A surface that mixes aromatic rings with acidic side chains, mostly on loops, poses an awkward problem: a binder must cover the greasy groups without leaving the charges cut off from water and unpaired. Here that surface belongs to ribosomal protein L22e from Basidiomycota, and the binder is a nanobody.

Target sequence: MVRSSPPTHVPLASPKITSSKTAPAHKFYVDASVPVNDSVFDLAAFEKFLHDRIKVDGKPGQLGDVVSVQKEGAKIVLTSSIPFSKRYLKYLTKKHLKKNSFENFLRVVATSKDTYSLKYFKVDQDEAEDEELA

Starting nanobody: QVQLVESGGGLVQAGGSLRLSCAASGRTKRIFSIAWFRRAPGKEREFVAAILFPNGKTYYTDSVKGRFTISRDHAKNTVSLQMNSLRPEDTAVYYCAAGFGPSLEDASYASWGQGTRVTVSA

The two are predicted to dock like this:
Amino acid sequence: MVRSSPPTHVPLASPKITSSKTAPAHKFYVDASVPVNDSVFDLAAFEKFLHDRIKVDGKPGQLGDVVSVQKEGAKIVLTSSIPFSKRYLKYLTKKHLKKNSFENFLRVVATSKDTYSLKYFKVDQDEAEDEELA
Amino acid sequence: QVQLVESGGGLVQAGGSLRLSCAASGRTKRIFSIAWFRRAPGKEREFVAAILFPNGKTYYTDSVKGRFTISRDHAKNTVSLQMNSLRPEDTAVYYCAAGFGPSLEDASYASWGQGTRVTVSA
Repeated sequence: MVRSSPPTHVPLASPKITSSKTAPAHKFYVDASVPVNDSVFDLAAFEKFLHDRIKVDGKPGQLGDVVSVQKEGAKIVLTSSIPFSKRYLKYLTKKHLKKNSFENFLRVVATSKDTYSLKYFKVDQDEAEDEELA
Repeated sequence: QVQLVESGGGLVQAGGSLRLSCAASGRTKRIFSIAWFRRAPGKEREFVAAILFPNGKTYYTDSVKGRFTISRDHAKNTVSLQMNSLRPEDTAVYYCAAGFGPSLEDASYASWGQGTRVTVSA
């Protein structure tokens, strides 16, 4: 699987007949379109935060060629040639929201296997009550 | 459940100033905005000003721009409306209201104070 589902050339592409030094590419998205379109969320600041805080070999901010963080419209696109978990992206996203005083207004929802989306809390919704999607 | 209490209304001459205050209590964690609305006698309630809590952005109706300033004291959970260069047409009951999403429409405000009267004499 090279995209949001398993195509496999991945069987086609990660064969046992070659040297197995590189993990398959991972591609994840954070869709911030809702709060960005409302002009309440700074996507560029979030992109910089991810660049500065993602650790490679235990060292933050040194992404090299193995992790890329880019903006695409109102989304962050993260690609990685090393092991990288979707949940680590969620953790960093929540950390950014807390640092920027959004923790009470925006929740991070898994909307597909490769995508988190930023959504507003419903009226009277507690953070614990909306964990069912994550 | 959010309770809002306005204060600072009164009688003032045209050209004068008043400062309204709105104190929020209760479950204030998810307040997205506090807005001021006003109702003049015989008229519908109209939007005056709002401040968004996540980013501090402010909005004003055209007739008050440059004269009114909305501000927030996060530590005291209080929003103020400084009203300068007051005119007789600013006479109204002023309400603060708490909203829980990004909309500034009257119908989107779920919690309302009881109002404070502002009278501007000619």

Residues are numbered sequentially along each chain, not by an antibody scheme. Every structure and binding outcome here is computed, and none is measured. Each round alters the parent sequence, meaning the best design so far, and its replacements are kept only if they improve on it. The starting nanobody cannot be placed reliably on the target.

## Round 1: All three CDRs

Together, I31V, F53A, G101T and S103R are predicted to enhance affinity greatly over the start. A defined complex appears, in which Arg103 of CDR3 forms a salt bridge with target Asp38 and binder Thr101 rests against target Tyr120. Target Phe105 meets Ala53 of CDR2 and is grazed by Val31 of CDR1. Pairing a charge and trimming bulk may both help, though no single replacement can be credited. All four enter the parent sequence.

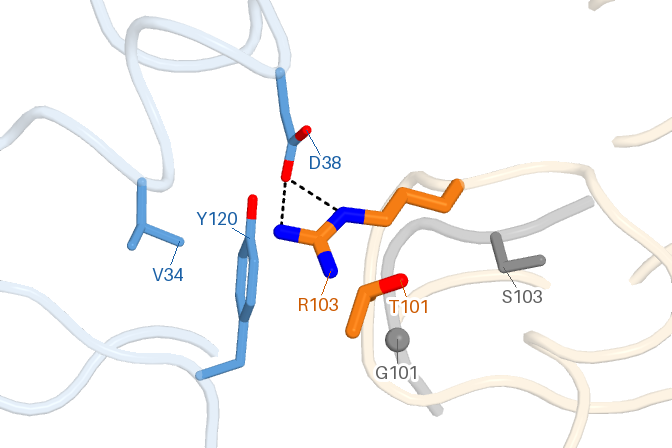
S103R and G101T near target Val34, Asp38 and Tyr120, with old side chains gray, new ones orange and target residues blue. Dashes in these pictures mark polar contacts in a single prediction; the discussion ignores those that don't recur across predictions.

## Round 2: Positions 100 and 102

What F100T with P102I does to predicted binding is reduce it sharply. In the parent sequence, Phe100 contacts target Val123, while Pro102 nestles among target Asp38, Val40 and Tyr120. The variant has no dependable placement. Proline restricts the backbone, so CDR3 may be losing shape as well as hydrophobic surface.

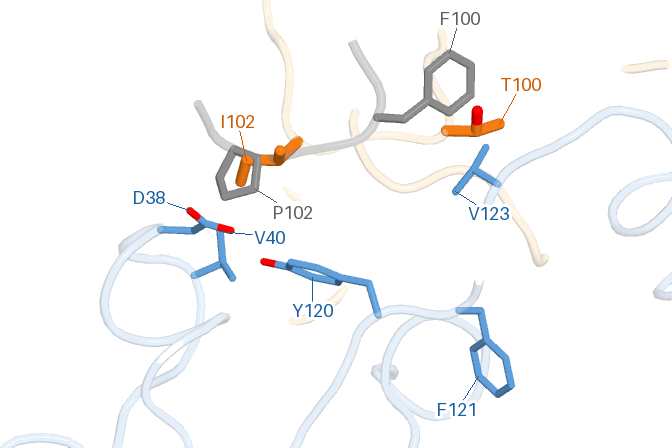
P102I and F100T beside target Asp38, Val40, Tyr120 and Val123.

## Round 3: Positions 52 and 102

When it comes to L52K with P102L, modelled binding gets much worse. Binder Leu52 only brushes target Val40, but lysine would bring a charge near that nonpolar residue just as the proline covering it is removed. Either change could explain why no clear complex emerges.

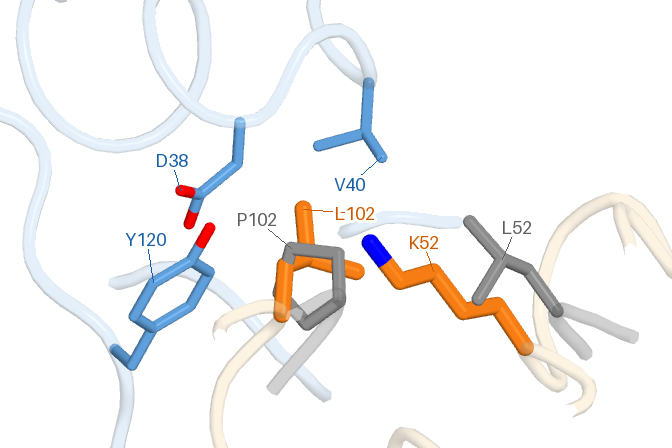
P102L and L52K with target Asp38, Val40 and Tyr120.

## Round 4: Positions 100 and 103

The variant carrying F100Y and R103K, modelled with the target, is seemingly a weaker binder. Its Tyr100 still meets target Val123, and its Lys103 keeps the salt bridge to target Asp38 but lacks arginine's packing there. The flat guanidinium group may offer more than charge, although the added tyrosine hydroxyl could also be responsible.

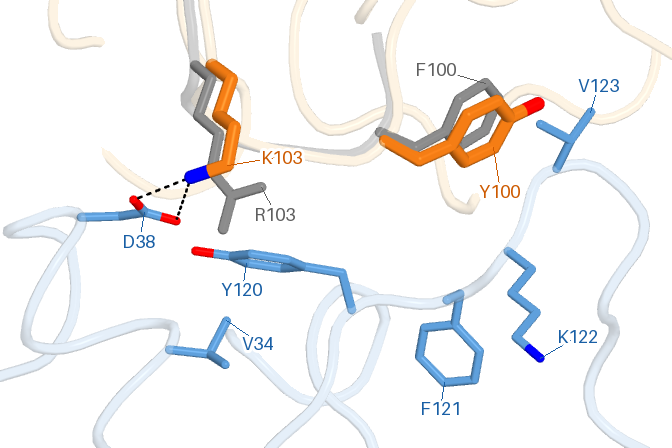
F100Y and R103K near target Asp38, Tyr120, Phe121 and Val123.

## Round 5: Positions 29 and 53

K29F with A53G is likely a major setback. In the parent sequence, Lys29 lies against target Asn104 and Ala53 against target Phe105; afterwards, the binder's position is uncertain. Glycine removes the methyl group facing that ring, and phenylalanine may be a poor neighbor for the polar asparagine.

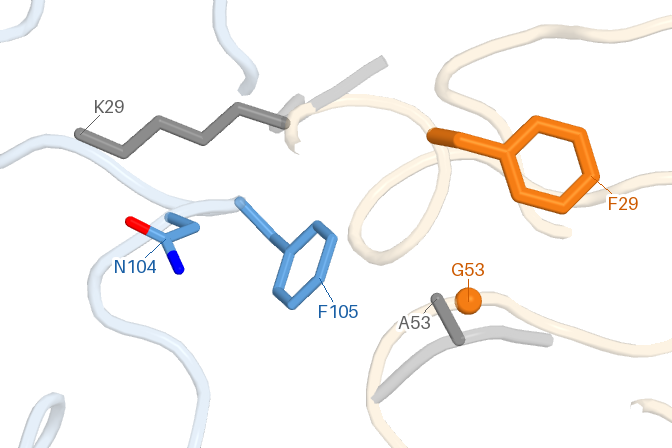
A53G and K29F, laid onto the parent's pose, near target Asn104 and Phe105.

## Round 6: Three basic residues and a proline

K29L, R30K, P54S and R103T likely make the nanobody a far looser binder. The parent's Arg30 hydrogen-bonds to the backbone of target Asn104 and contacts target Phe121 and Glu127, while its Pro54 lies against target Phe102 and Phe105. With both replaced, along with binder Lys29 and the salt-bridging Arg103, no reliable complex forms, and the blame cannot be divided.

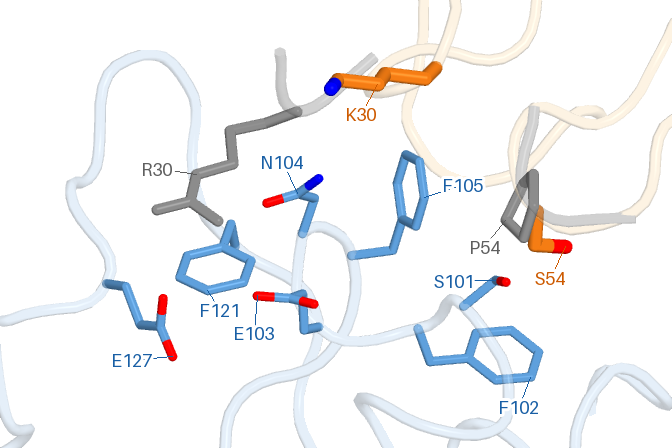
R30K and P54S, laid onto the parent's pose, near target Phe102, Asn104, Phe105 and Phe121.

## Round 7: Two asparagines

R27N with T101N is predicted to roughly preserve affinity. Binder Arg27 touches target Asp124 and hydrogen-bonds to its backbone, whereas Asn27 finds no lasting partner. Binder Asn101 meets target Tyr120, as threonine does. The Arg27 contact therefore looks dispensable in this setting, but the parent sequence stays unchanged.

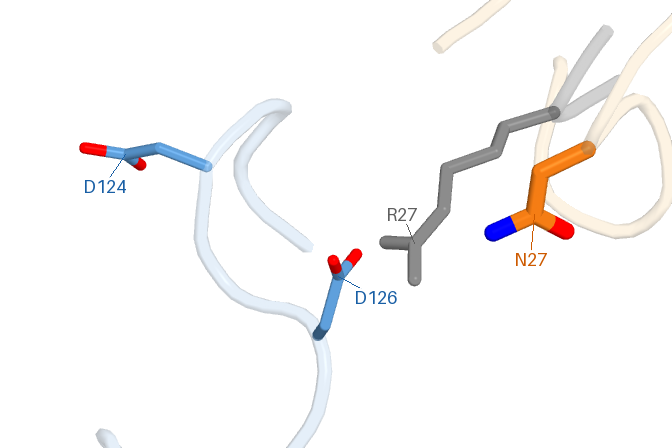
R27N beside target Asp124 and Asp126.

## Round 8: Positions 100 and 110

The expected effect of F100M with A110D is to improve binding. Where binder Phe100 reaches only target Val123, Met100 also reaches target Phe121, perhaps because its flexible chain fits where a rigid ring cannot. Binder Asp110 settles against target Val123, which alanine only skims. Either could supply the gain, and both join the parent sequence.

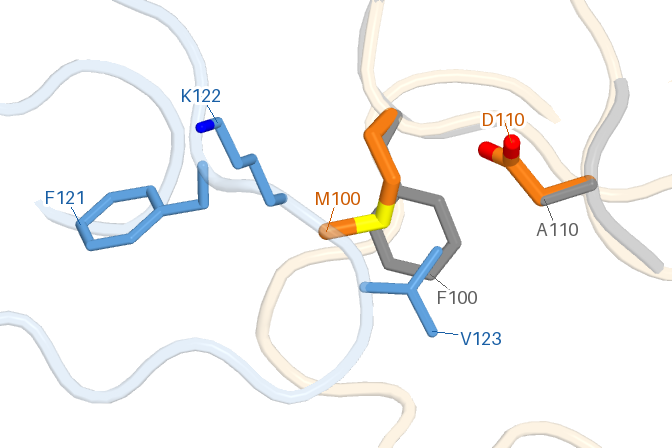
F100M and A110D with target Phe121, Lys122 and Val123.

## Round 9: Positions 30 and 101

With R30H and T101F, computed binding gets much worse. Binder His30 retains the backbone hydrogen bond to target Asn104 and the contact with target Phe121, but no longer packs against that asparagine. Binder Phe101 still meets target Tyr120, while binder Asp110 leaves target Val123. That distant loss suggests the new rings shift how the nanobody sits.

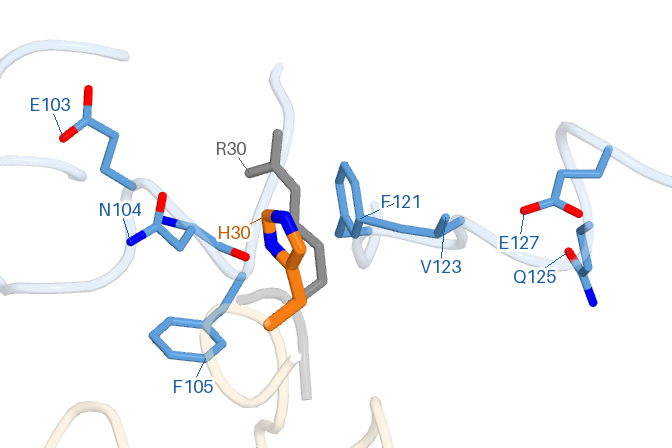
R30H near target Asn104, Phe105, Phe121 and Val123.

## Round 10: Positions 30 and 100

Modelled in the complex, the R30G and M100E variant appears a much weaker binder. Its Gly30 keeps only a backbone-to-backbone hydrogen bond with target Asn104, and its Glu100 trades target Phe121 and Val123 for Lys122. Binder Lys29 picks up target Phe121, but binder Asp110 loses target Val123. A carboxylate is probably a poor substitute for methionine on this hydrophobic patch.

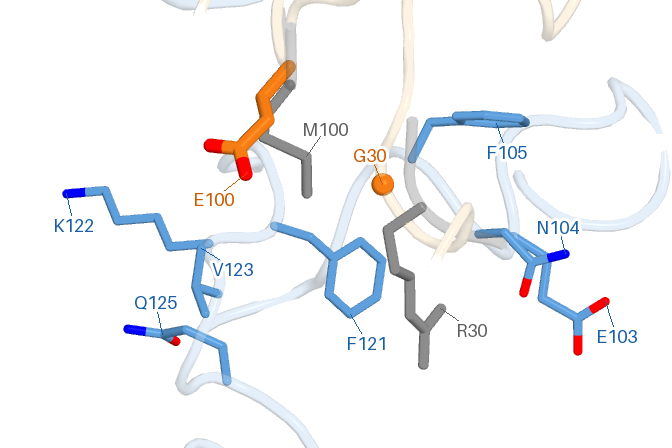
R30G and M100E among target Asn104, Phe121, Lys122 and Val123.

## Round 11: Positions 100 and 101

M100F with T101S is likely a setback. Restoring the binder's phenylalanine keeps target Val123 but gives up target Phe121, which supports the idea that methionine's extra contact matters. Binder Ser101 still touches target Tyr120, though losing threonine's methyl group may also cost something.

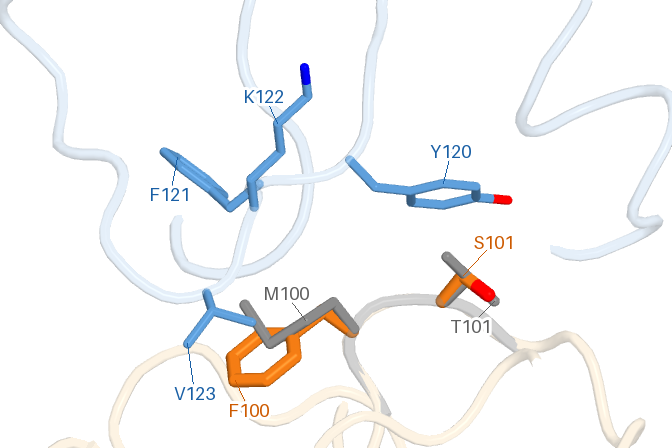
M100F and T101S beside target Tyr120, Phe121 and Val123.

## Round 12: Positions 27 and 101

R27S and T101I likely make the binder far looser. Its Ser27 loses the salt bridge that Arg27 now makes with target Asp124, and its Ile101 has no steady hold on target Tyr120. Binder Arg103 and Asp110 also lose their packing on target Asp38 and Val123, respectively. Round 7 casts suspicion on the bulkier isoleucine, but the parent sequence has changed since then.

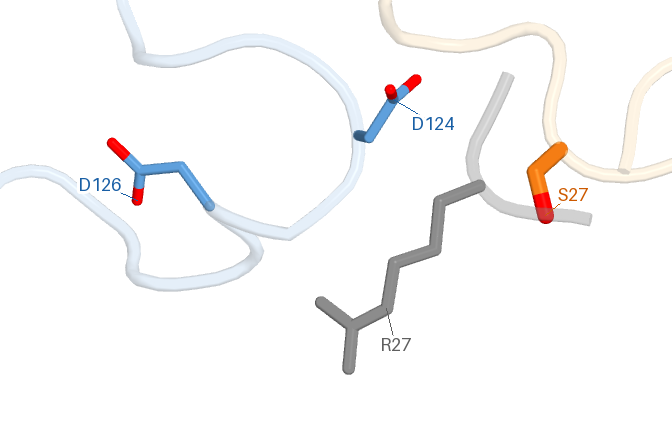
R27S next to target Asp124 and Asp126.

## Round 13: Two prolines, an arginine and a leucine

R27G, L52T, P54R and P102L are predicted to reduce affinity severely. The binder gives up the arginine paired with target Asp124, a light touch on target Val40, and both prolines that face target aromatic rings. It can no longer be placed with confidence, as in every earlier round that replaces either proline.

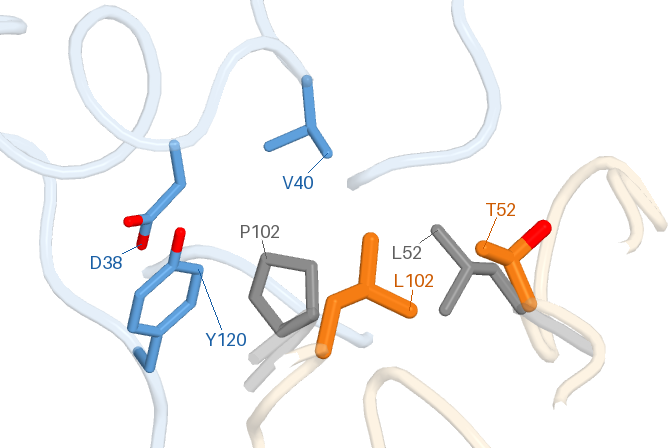
P102L and L52T, laid onto the parent's pose, near target Asp38, Val40 and Tyr120.

## Round 14: Redistributing aromatic rings

What R27Y, R30Y, F32L and T101F do to modelled binding is weaken it greatly. The parent's Phe32 spans target Val40, Phe105 and Tyr120, a cluster that leucine may fill less well. Rings also replace the binder's partners for target Asp124, Asn104 and Tyr120. Without a trustworthy complex, these effects cannot be separated.

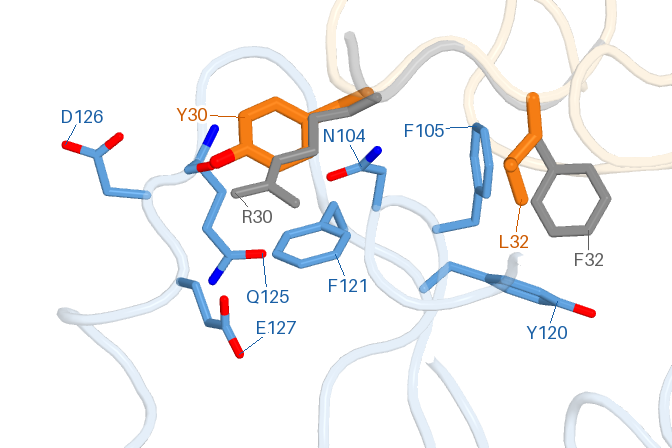
R30Y and F32L, laid onto the parent's pose, near target Asn104, Phe105, Tyr120 and Phe121.

## Round 15: Positions 30 and 54

As for R30Y with P54G, predicted binding gets far worse, and the pose becomes uncertain. Tyrosine may not reproduce arginine's fit against target Asn104 and Phe121. Glycine removes the ring that meets target Phe102 and Phe105, and probably loosens CDR2.

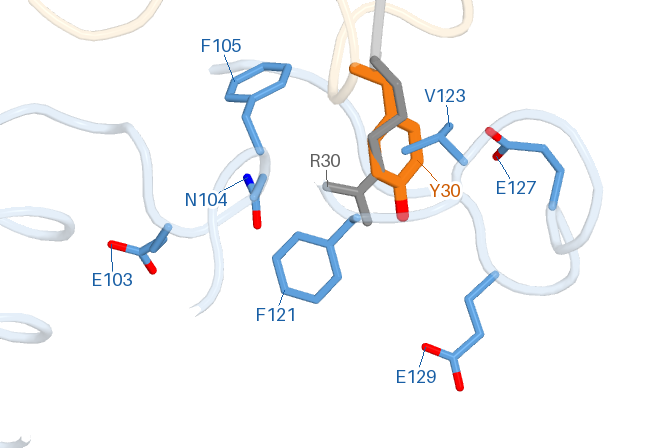
R30Y near target Asn104, Phe105, Phe121 and Glu127.

## Round 16: Redistributing positive charge

The variant with R27Y, K29N, M100R and R103N is, as modelled, seemingly a much weaker binder, with no settled placement. It lacks the arginines that pair with target Asp124 and Asp38, and the lysine beside target Asn104. Its new arginine would also put a charge where methionine covers target Phe121 and Val123.

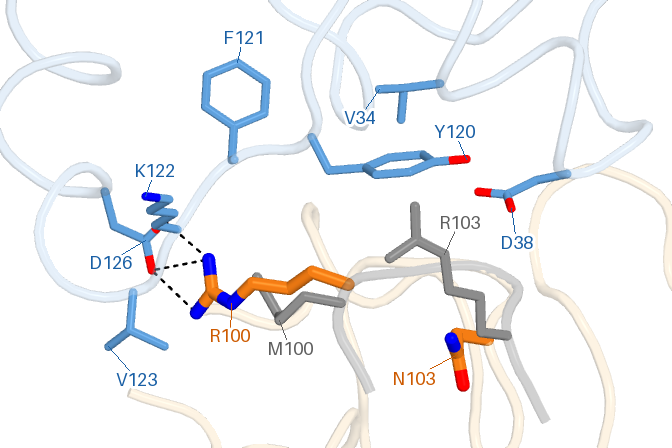
M100R and R103N with target Asp38, Tyr120, Phe121 and Val123.

## What this target wants

The best design overall comes from round 8 and carries I31V, F53A, F100M, G101T, S103R and A110D. Its interface is confidently modelled, and it is predicted to bind far better than the start.

Final nanobody: QVQLVESGGGLVQAGGSLRLSCAASGRTKRVFSIAWFRRAPGKEREFVAAILAPNGKTYYTDSVKGRFTISRDHAKNTVSLQMNSLRPEDTAVYYCAAGMTPRLEDASYDSWGQGTRVTVSA

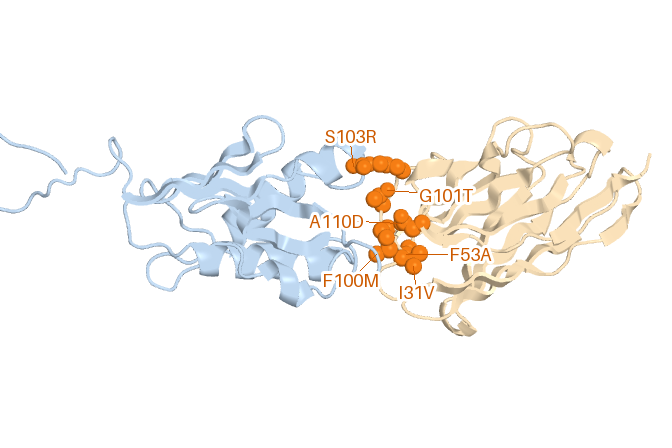
The whole final complex, with the target pale blue, the binder pale orange and side chains that differ from the start as orange spheres.

The predictions favor close nonpolar cover for the target's aromatic rings and valines. Binder Phe32 and Pro102 share target Val40 and Tyr120, while binder Ala53 and Pro54 join Phe32 around target Phe105. Binder position 100 does best with a flexible methionine reaching target Phe121 and Val123, accompanied by binder Asp110. Position 101 appears to suit a modest polar side chain, threonine or perhaps asparagine, against target Tyr120.

Around that core, they favor binder Arg103 paired with target Asp38, and binder Arg30 hydrogen-bonded to the backbone of target Asn104, with binder Lys29 alongside. Binder Arg27 and the backbone of Gln1 engage target Asp124, though the need for that arginine is less certain.

Because replacements always come in groups, each preference remains an inference. On that basis, the predictions argue against replacing the binder's Pro54, Pro102, Arg30 or Arg103, putting a charge at position 100, or installing a large hydrophobic side chain at position 101.